Minibinder variants against a putative oxidoreductase from Mesangiospermae

Target, the putative oxidoreductase: MAINVRGSATTIKHAARVMVERKIRGSIICTASVAGFVAGCAGHDYTTSKHGLIGLVRSTCSELGAYGIRVNSISPSGVATPLLCRALNKDVSEVEAIGNDSANLKGITLKAGHIAEAAMFLASDESAYISGQNLVVDGGFTVVNRWLKKQAI

Starting minibinder: SIPHTTVFIAEFNTADELEAALKDHLDKLLKRLKSLPDYSDEDLDFYKDVKMFYNDFLEVARRDKASGLKDALVQN

Predicted starting complex, target first:
């Protein structure tokens, strides 16, 4: 757990050093998770690590802003990647079915490509004034209380 | 873990320069993972996750003419 947060801090520092040395006004993008701001969806170590990463993004944003360097995170909900498929002991189709069943946004399956699109936006000048933010890519999964929604007929 | 993965984008004027940087980062990641005393199939699956994300990111960059993108580097 502590190793994952320290590893992320070290990586951010290395990226920032390269950008400062090359006089580049860069964008640092960290992949977090919805587990970085909601509980109960992952193990304790993972959840704590992701909460720490979001805090680190906010903290380093304040320091790196002086150099014109932006720092943001992307927090997806579950993507059927090799690691998640192994963790659940299920294939891609099974993992996607679970995610789609619980999803708020119907009719589309969350894919790694959706995360890549969000990362490209944060890397580009189109997001020039965005720093210290956690961009949630979950189709509203963490915004909508499913229990309350089911009660609203 | 894969949620710590970030994209290094240091003065990439072309998608080819981005591709070279991403491949270099992937090679370094795999070497670091294999050097761990407890290297496992879970670590290999993590490497595959990062590779998948990098390939998708490169595909988006080639579509969008990623020349001149701002630099970003945070990796797991």
């Amino acid at each position: 757990m502590a190793i994952n947060v320290r590893g992320s801090a070290t990586t951010i520092k290395h990226a920032a050093r390269v950008m400062v040395e090359r006089k580049i006004r860069g964008s640092i993008i960290c992949t977090a998770s919805v587990a970085g701001f909601v509980a109960g969806c992952a193990g304790h170590d993972y959840t704590t690590s992701k909460h720490g990463l979001i805090g680190l993004v906010r903290s380093t944003c304040s320091e790196l802003g002086a150099y014109g360097i932006r720092v943001n995170s992307i927090s997806p909900s579950g993507v059927a990647t090799p690691l998640l498929c192994r963790a659940l002991n299920k294939d891609v189709s099974e993992v996607e079915a679970i995610g789609n069943d619980s999803a708020n946004l119907k009719g589309i399956t969350l894919k790694a490509g959706h995360i890549a699109e969000a990362a490209m936006f944060l890397a580009s000048d189109e997001s020039a004034y965005i720093s210290g933010q956690n961009l949630v890519v979950d189709g509203g999964f963490t915004v909508v209380n499913r229990w309350l929604k089911k009660q609203a007929i | 873990s894969i949620p710590h993965t970030t994209v290094f984008i240091a003065e990439f004027n072309t998608a080819d320069e981005l591709e070279a940087a991403l491949k270099d980062h992937l090679d370094k990641l795999l070497k670091r993972l294999k050097s761990l005393p407890d290297y496992s199939d879970e670590d290999l699956d993590f490497y595959k996750d990062v590779k998948m994300f990098y390939n998708d990111f490169l595909e988006v960059a080639r579509r969008d003419k990623a020349s001149g993108l701002k630099d970003a580097l945070v990796q797991n």

Every structure and binding outcome described here comes from computation, and none from experiment.

Mutant 1. The starting design serves as the reference, and p.Glu42Lys + p.Arg63His alters charged residues in its second helix. The reference has no reliable placement on the target, so neither has known partners. Owing to these mutations, the complex is predicted to weaken. The mutant cannot be placed reliably either, which leaves the loss unexplained, and the reference stands.

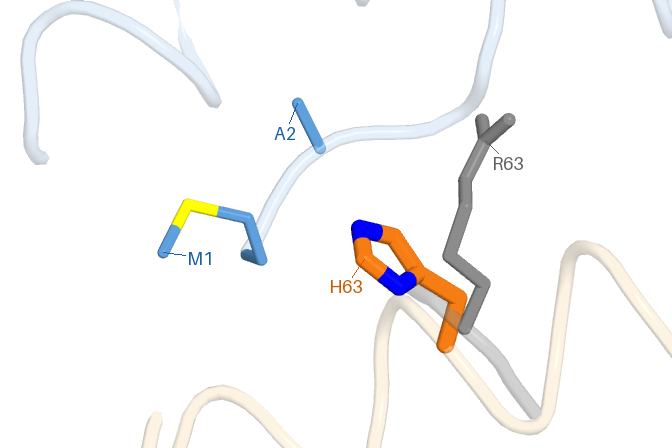
Binder mutation p.Arg63His near target Met1 and Ala2, with the old binder laid onto the new pose, the old side chain gray, the new one orange and target residues blue. Only one of the repeated predictions is pictured each time, with dashes for its possible hydrogen bonds; a bond that most other predictions lack is treated as absent in the text.

Mutant 2. The pair p.Asp45Glu + p.Lys70Leu lengthens an acid in the binder's second helix and removes a positive charge from its second strand, both at sites with no established contacts. With this pair, the predicted affinity of the binder for the target falls. The binding mode remains too uncertain to suggest a cause, and neither mutation is kept.

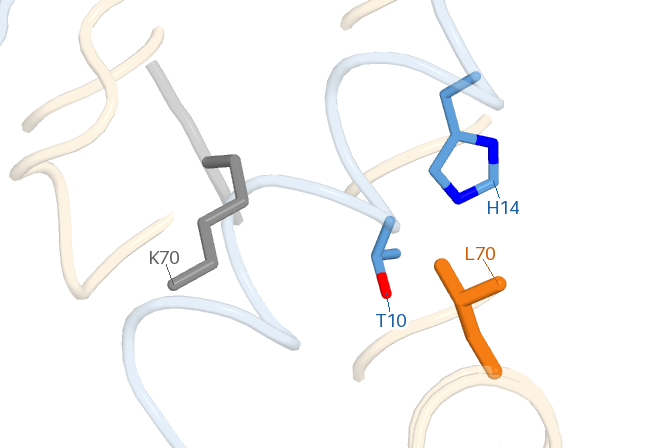
Binder mutation p.Lys70Leu with target Thr10 and His14, the old binder superposed on the new pose.

Mutant 3. In the second helix, p.Asp49Val trades a carboxylate, whose partners are unresolved, for a branched hydrophobic group. For this mutation, the model expects binding to fall. No dependable interface emerges. Valine's poor fit to helices could contribute, as could its lack of side-chain hydrogen bonding. The binder keeps Asp49.

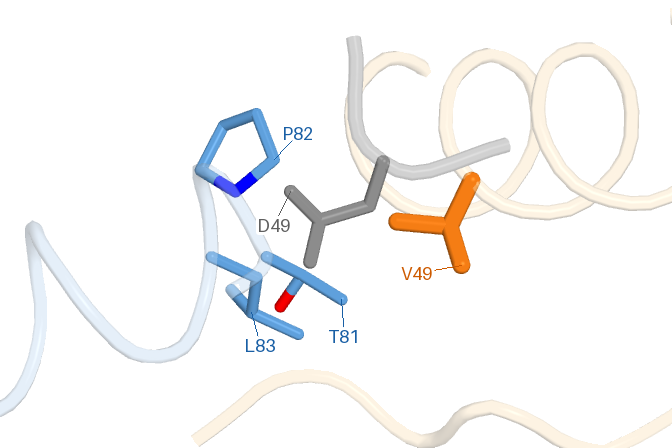
Binder mutation p.Asp49Val with target Thr81, Pro82 and Leu83.

Mutant 4. The pair p.Ala10Ile + p.Arg63Glu adds bulk to the binder's first strand and reverses a charge in its second helix. What the old residues touch is unknown. Owing to the pair, the modelled complex weakens, and both mutations are dropped. The docking is still ambiguous. Binder Arg63 is also lost in mutant 1, but neither case isolates its effect.

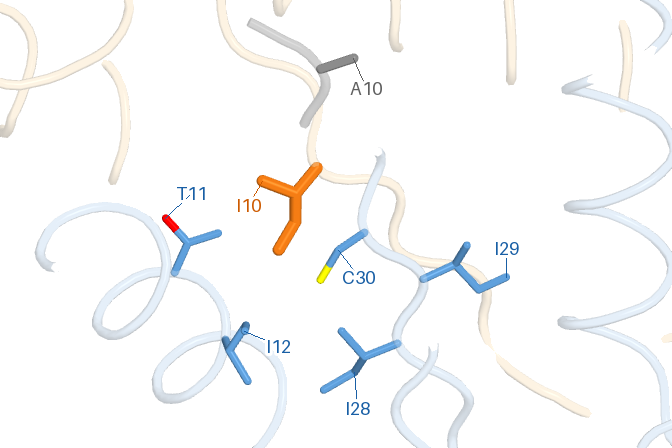
Binder mutation p.Ala10Ile with target Thr11, Ile12, Ile28, Ile29 and Cys30, the old binder overlaid on the new pose.

Mutant 5. Here p.Phe53Met replaces an aromatic ring in the second helix, without assignable neighbours on the target, by a flexible thioether. With methionine, the computed affinity falls. There are no trustworthy contacts to interpret, though the result suggests that hydrophobic character alone is insufficient here. The binder retains Phe53.

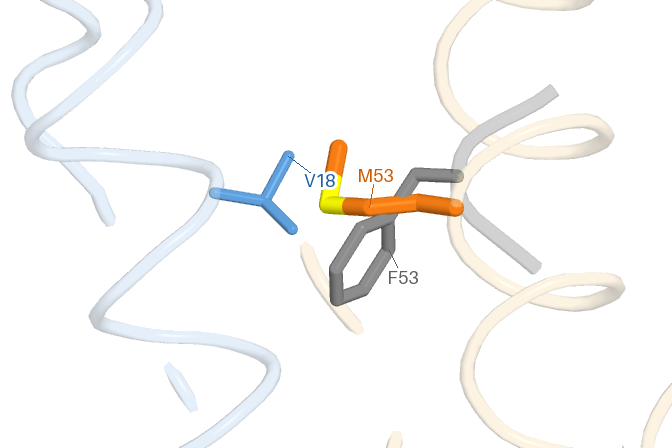
Binder mutation p.Phe53Met with target Val18, the old binder laid onto the new pose.

Mutant 6. The pair p.Arg63His + p.Leu73Val shortens side chains in the binder's second helix and second strand, again with no defined starting contacts. For this pair, the model expects binding to fall. The binder's position stays unsettled and offers no explanation, and the starting design remains the reference.

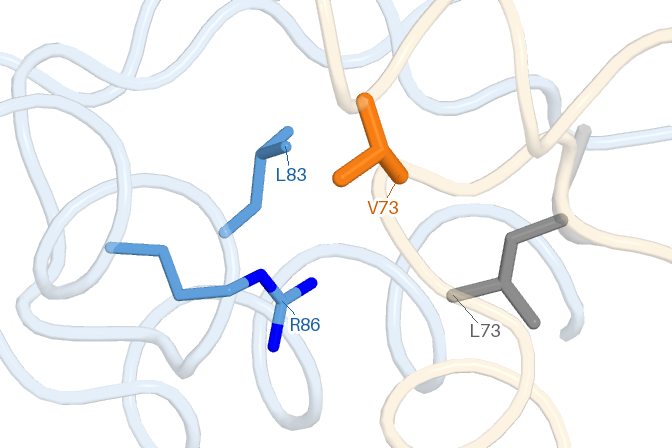
Binder mutation p.Leu73Val with target Leu83 and Arg86, the old binder superposed on the new pose.

Mutant 7. The pair p.Glu11Leu + p.Leu69Ile removes a charge from the first strand and moves a side-chain branch in the second. The old residues' partners are undetermined. With these in place, the complex is predicted to stay about as strong as before. Contacts can now be read: binder Leu11 rests against target Met19 and Ile24, and binder Ile69 against target Met120. These hydrophobic pairings look reasonable but bring no clear advantage, and the reference is unchanged.

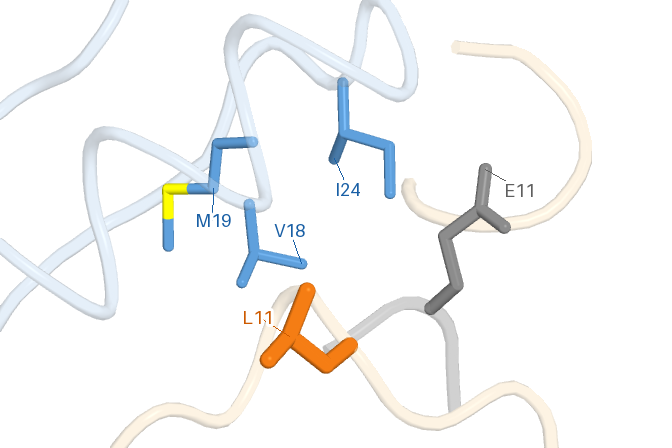
Binder mutation p.Glu11Leu with target Val18, Met19 and Ile24, the old binder overlaid on the new pose.

Mutant 8. In the second helix, p.Asp56Ala reduces an acidic side chain, with no reliably modelled partners, to a methyl group. With this mutation, the predicted affinity of the binder for the target rises greatly. Binder Ala56 sits against Ala112 in a target helix. Aspartate there would probably bury an unpaired charge, whereas alanine is small, nonpolar and favorable to helices, allowing a close approach. This mutant becomes the reference.

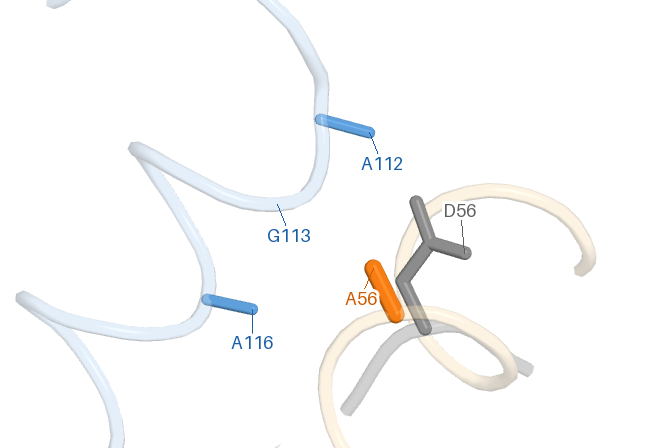
Binder mutation p.Asp56Ala with target Ala112, Gly113 and Ala116.

Mutant 9. The pair p.Val7Thr + p.Val60His makes both sites more polar. Binder Val7 touches target Thr11, while binder Val60 lies against target Ala116, Glu117 and Met120. For this pair, the model expects binding to fall. Binder Thr7 keeps its neighbour, but His60 loses target Ala116 while retaining the others. An imidazole may fit between the helices less well than valine, although the threonine could share responsibility. Neither is carried forward.

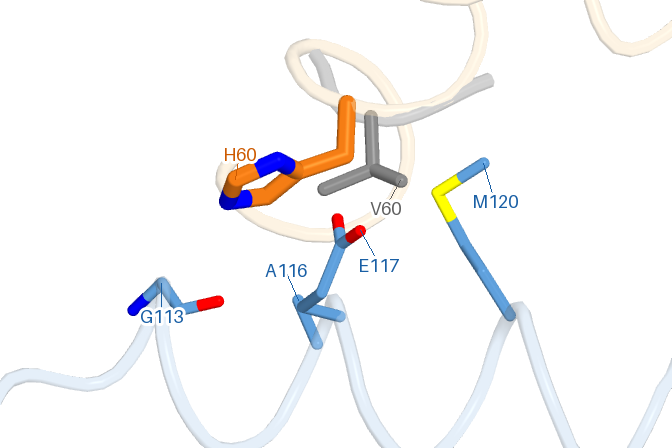
Binder mutation p.Val60His with target Gly113, Ala116, Glu117 and Met120.

Mutant 10. The mutation p.Thr5Ser removes a methyl group from a binder loop residue that only grazes target Ser8. After this change, the modelled complex holds much as before. Binder Ser5 brushes target Gly7, Ser8 and Thr11, and binder Pro3 loses contact with target Asn4. Such light contacts appear to matter little, and the reference keeps threonine.

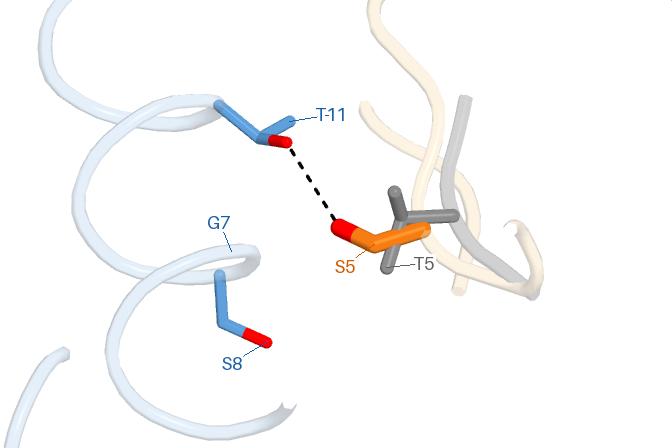
Binder mutation p.Thr5Ser with target Gly7, Ser8 and Thr11.

Mutant 11. The pair p.Asp45Glu + p.Lys48Met changes helix residues that both touch target Pro82. Binder Asp45 also meets target Leu83 and Arg86, forming a salt bridge with the arginine. With this pair, the computed affinity falls. The new residues keep the same partners, salt bridge included, so the contacts do not account for the loss. Both mutations are discarded.

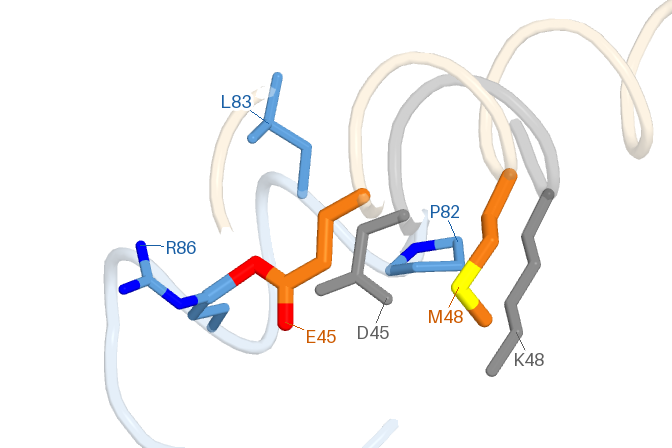
Binder mutations p.Asp45Glu + p.Lys48Met with target Pro82, Leu83 and Arg86.

Mutant 12. The mutation p.Phe53Leu replaces a binder ring that, in the current reference, spans target Thr81, Ala112 and Ile115. For leucine, the model expects binding to fall. Of those target residues, it reaches only Ile115. Together with the methionine result in mutant 5, this suggests that the site needs the breadth of an aromatic ring. Phenylalanine stays.

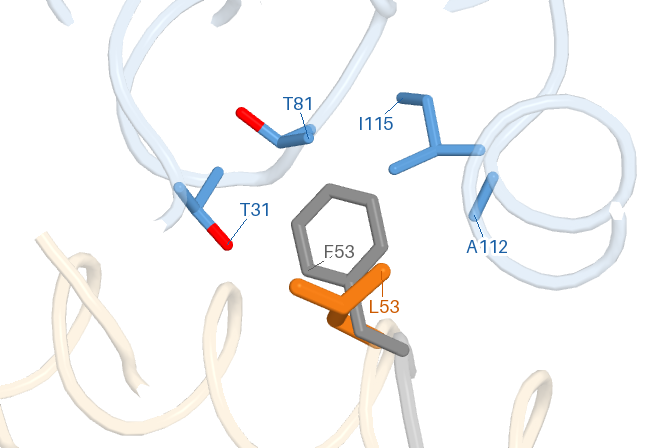
Binder mutation p.Phe53Leu with target Thr31, Thr81, Ala112 and Ile115.

Mutant 13. The pair p.Ala56Phe + p.Ala72Tyr introduces rings where binder Ala56 meets target Ala112 and binder Ala72, in the second strand, skims target Ser27. Owing to these mutations, the complex is predicted to weaken sharply. The binder shifts on the target, its Phe56 touching target Ala112 and Gly113 and its Tyr72 finding no lasting partner. The phenylalanine may wedge the helices apart, but its effect cannot be separated from the tyrosine's. The reference stands.

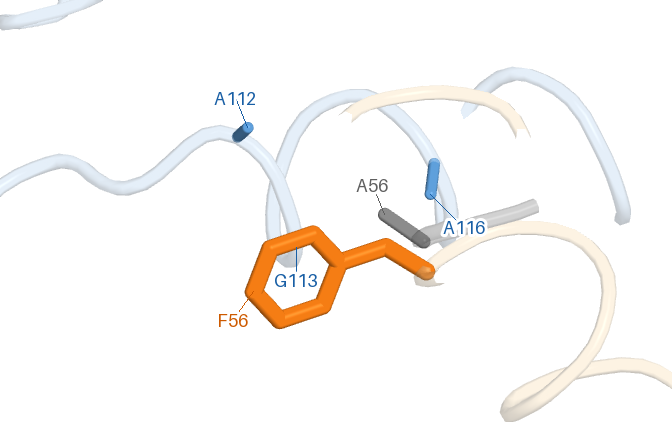
Binder mutation p.Ala56Phe with target Ala112, Gly113 and Ala116.

Mutant 14. The pair p.Asp71Met + p.Ala72Phe makes the second strand more hydrophobic. Binder Asp71 has only glancing contact with target Met19 and Ser27, as binder Ala72 does with that serine. With this pair, the predicted affinity rises, and the mutant becomes the reference. Binder Met71 lies against target Ala123, and binder Phe72 against target Ala15, Val18, Met19 and Ile28. Backbone hydrogen bonds now join binder Phe72 to target Ser27 and Ile29, and binder Lys70 to target Ser27. Longer strand pairing and added nonpolar burial probably outweigh the apparent costs: binder Ile9 leaves target Ala15, and binder Asp64 approaches the similarly charged target Glu117. Neither mutation can be credited alone.

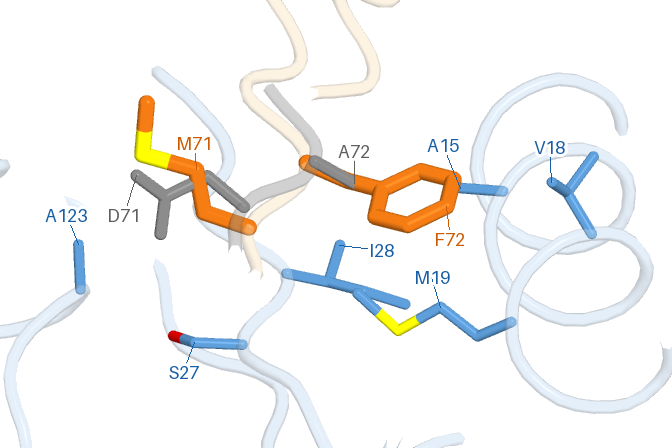
Binder mutations p.Asp71Met + p.Ala72Phe with target Ala15, Val18, Met19, Ser27, Ile28 and Ala123.

Mutant 15. The pair p.Met52Trp + p.Val74Asn alters both helix and strand. Binder Met52 touches target Thr81 and Ala112, while binder Val74 touches target Thr11 and Cys30 and pairs through its backbone with target Ile29 and Thr31. For these mutations, the model expects binding to fall. Binder Trp52 adds target Val79 and Pro82, and binder Asn74 keeps the backbone bonds but loses target Thr11. Although binder Pro3 and Thr5 gain contacts, binder Asp45 loses target Pro82, and binder Asp49 loses its packing and hydrogen bond with target Thr81. The indole may crowd that target loop, and the amide may suit valine's niche poorly. Neither is kept.

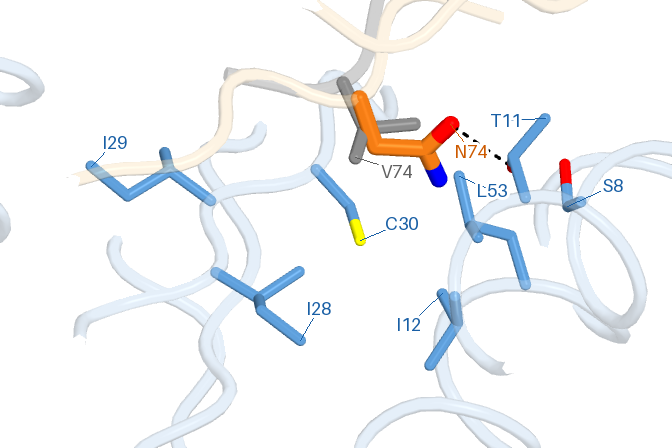
Binder mutation p.Val74Asn with target Ser8, Thr11, Ile12, Ile28, Ile29, Cys30 and Leu53.

Mutant 16. The pair p.Leu69Ile + p.Phe72Ala reshapes the second strand's side chains. Binder Leu69 touches target Met120, Ala123 and Ser124, and binder Phe72 touches target Ala15, Val18, Met19 and Ile28. Owing to this pair, the modelled complex strengthens, and both mutations are kept. Binder Ile69 gives up target Met120, while binder Ala72 retains target Ile28 and the backbone bonds to target Ser27 and Ile29, so the pairing does not require the ring. Binder Val7 gains target His14 and Ala15, and binder Ile2 gains target Ile3. Removing the ring may let the first strand settle closer, though the isoleucine's share is not isolated.

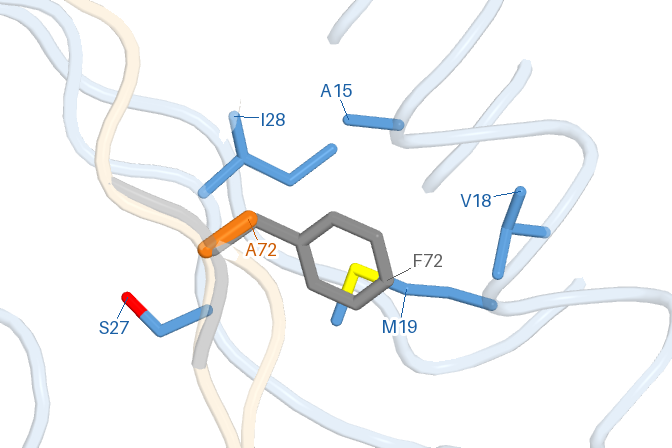
Binder mutation p.Phe72Ala with target Ala15, Val18, Met19, Ser27 and Ile28.

The best design overall is mutant 16, which differs from the start by p.Asp56Ala + p.Leu69Ile + p.Asp71Met. It has a confidently modelled interface and is predicted to bind far better than the start.

Its sequence: SIPHTTVFIAEFNTADELEAALKDHLDKLLKRLKSLPDYSDEDLDFYKDVKMFYNAFLEVARRDKASGIKMALVQN

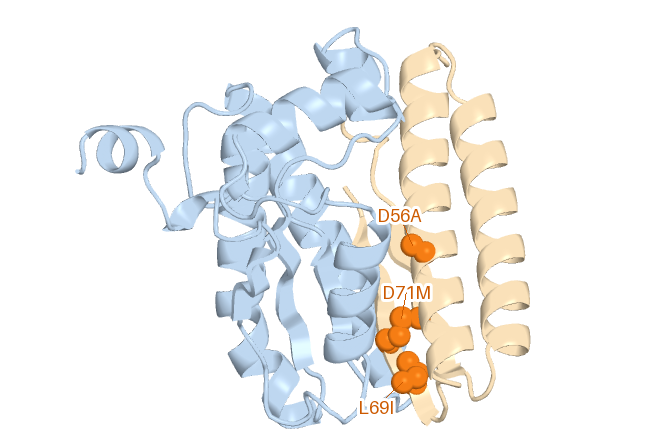
The whole final complex, with the target pale blue, the binder pale orange and the side chains that differ from the start as orange spheres.

The predictions favor a binder that lays a helix against the target helix spanning Ala112 to Ala123 and pairs a strand with target Ser27 to Thr31. On the binder helix, the clearest preferences are a small, uncharged residue at 56 and an aromatic ring at 53, which in the best design touches target Ile115, Ala116 and Ala119. Binder Met52, Phe57 and Val60 complete the nonpolar face. Polar contacts flank it: binder Asp49 hydrogen-bonds to target Thr81 and the backbone of target Leu83, and binder Asp45 and Arg63 form salt bridges with target Arg86 and Glu117, respectively.

On the binder strand, the predictions favor backbone pairing at 70, 72 and 74, with nonpolar side chains at 69 and 71 against target Ala123 and at 74 against target Cys30. Alanine suffices at 72. They disfavor aspartate at binder position 56, leucine or methionine at 53, and valine at 49. On the weaker evidence of paired mutations, they also argue against large rings at 52 and 56 and polar replacements for the valines at 60 and 74.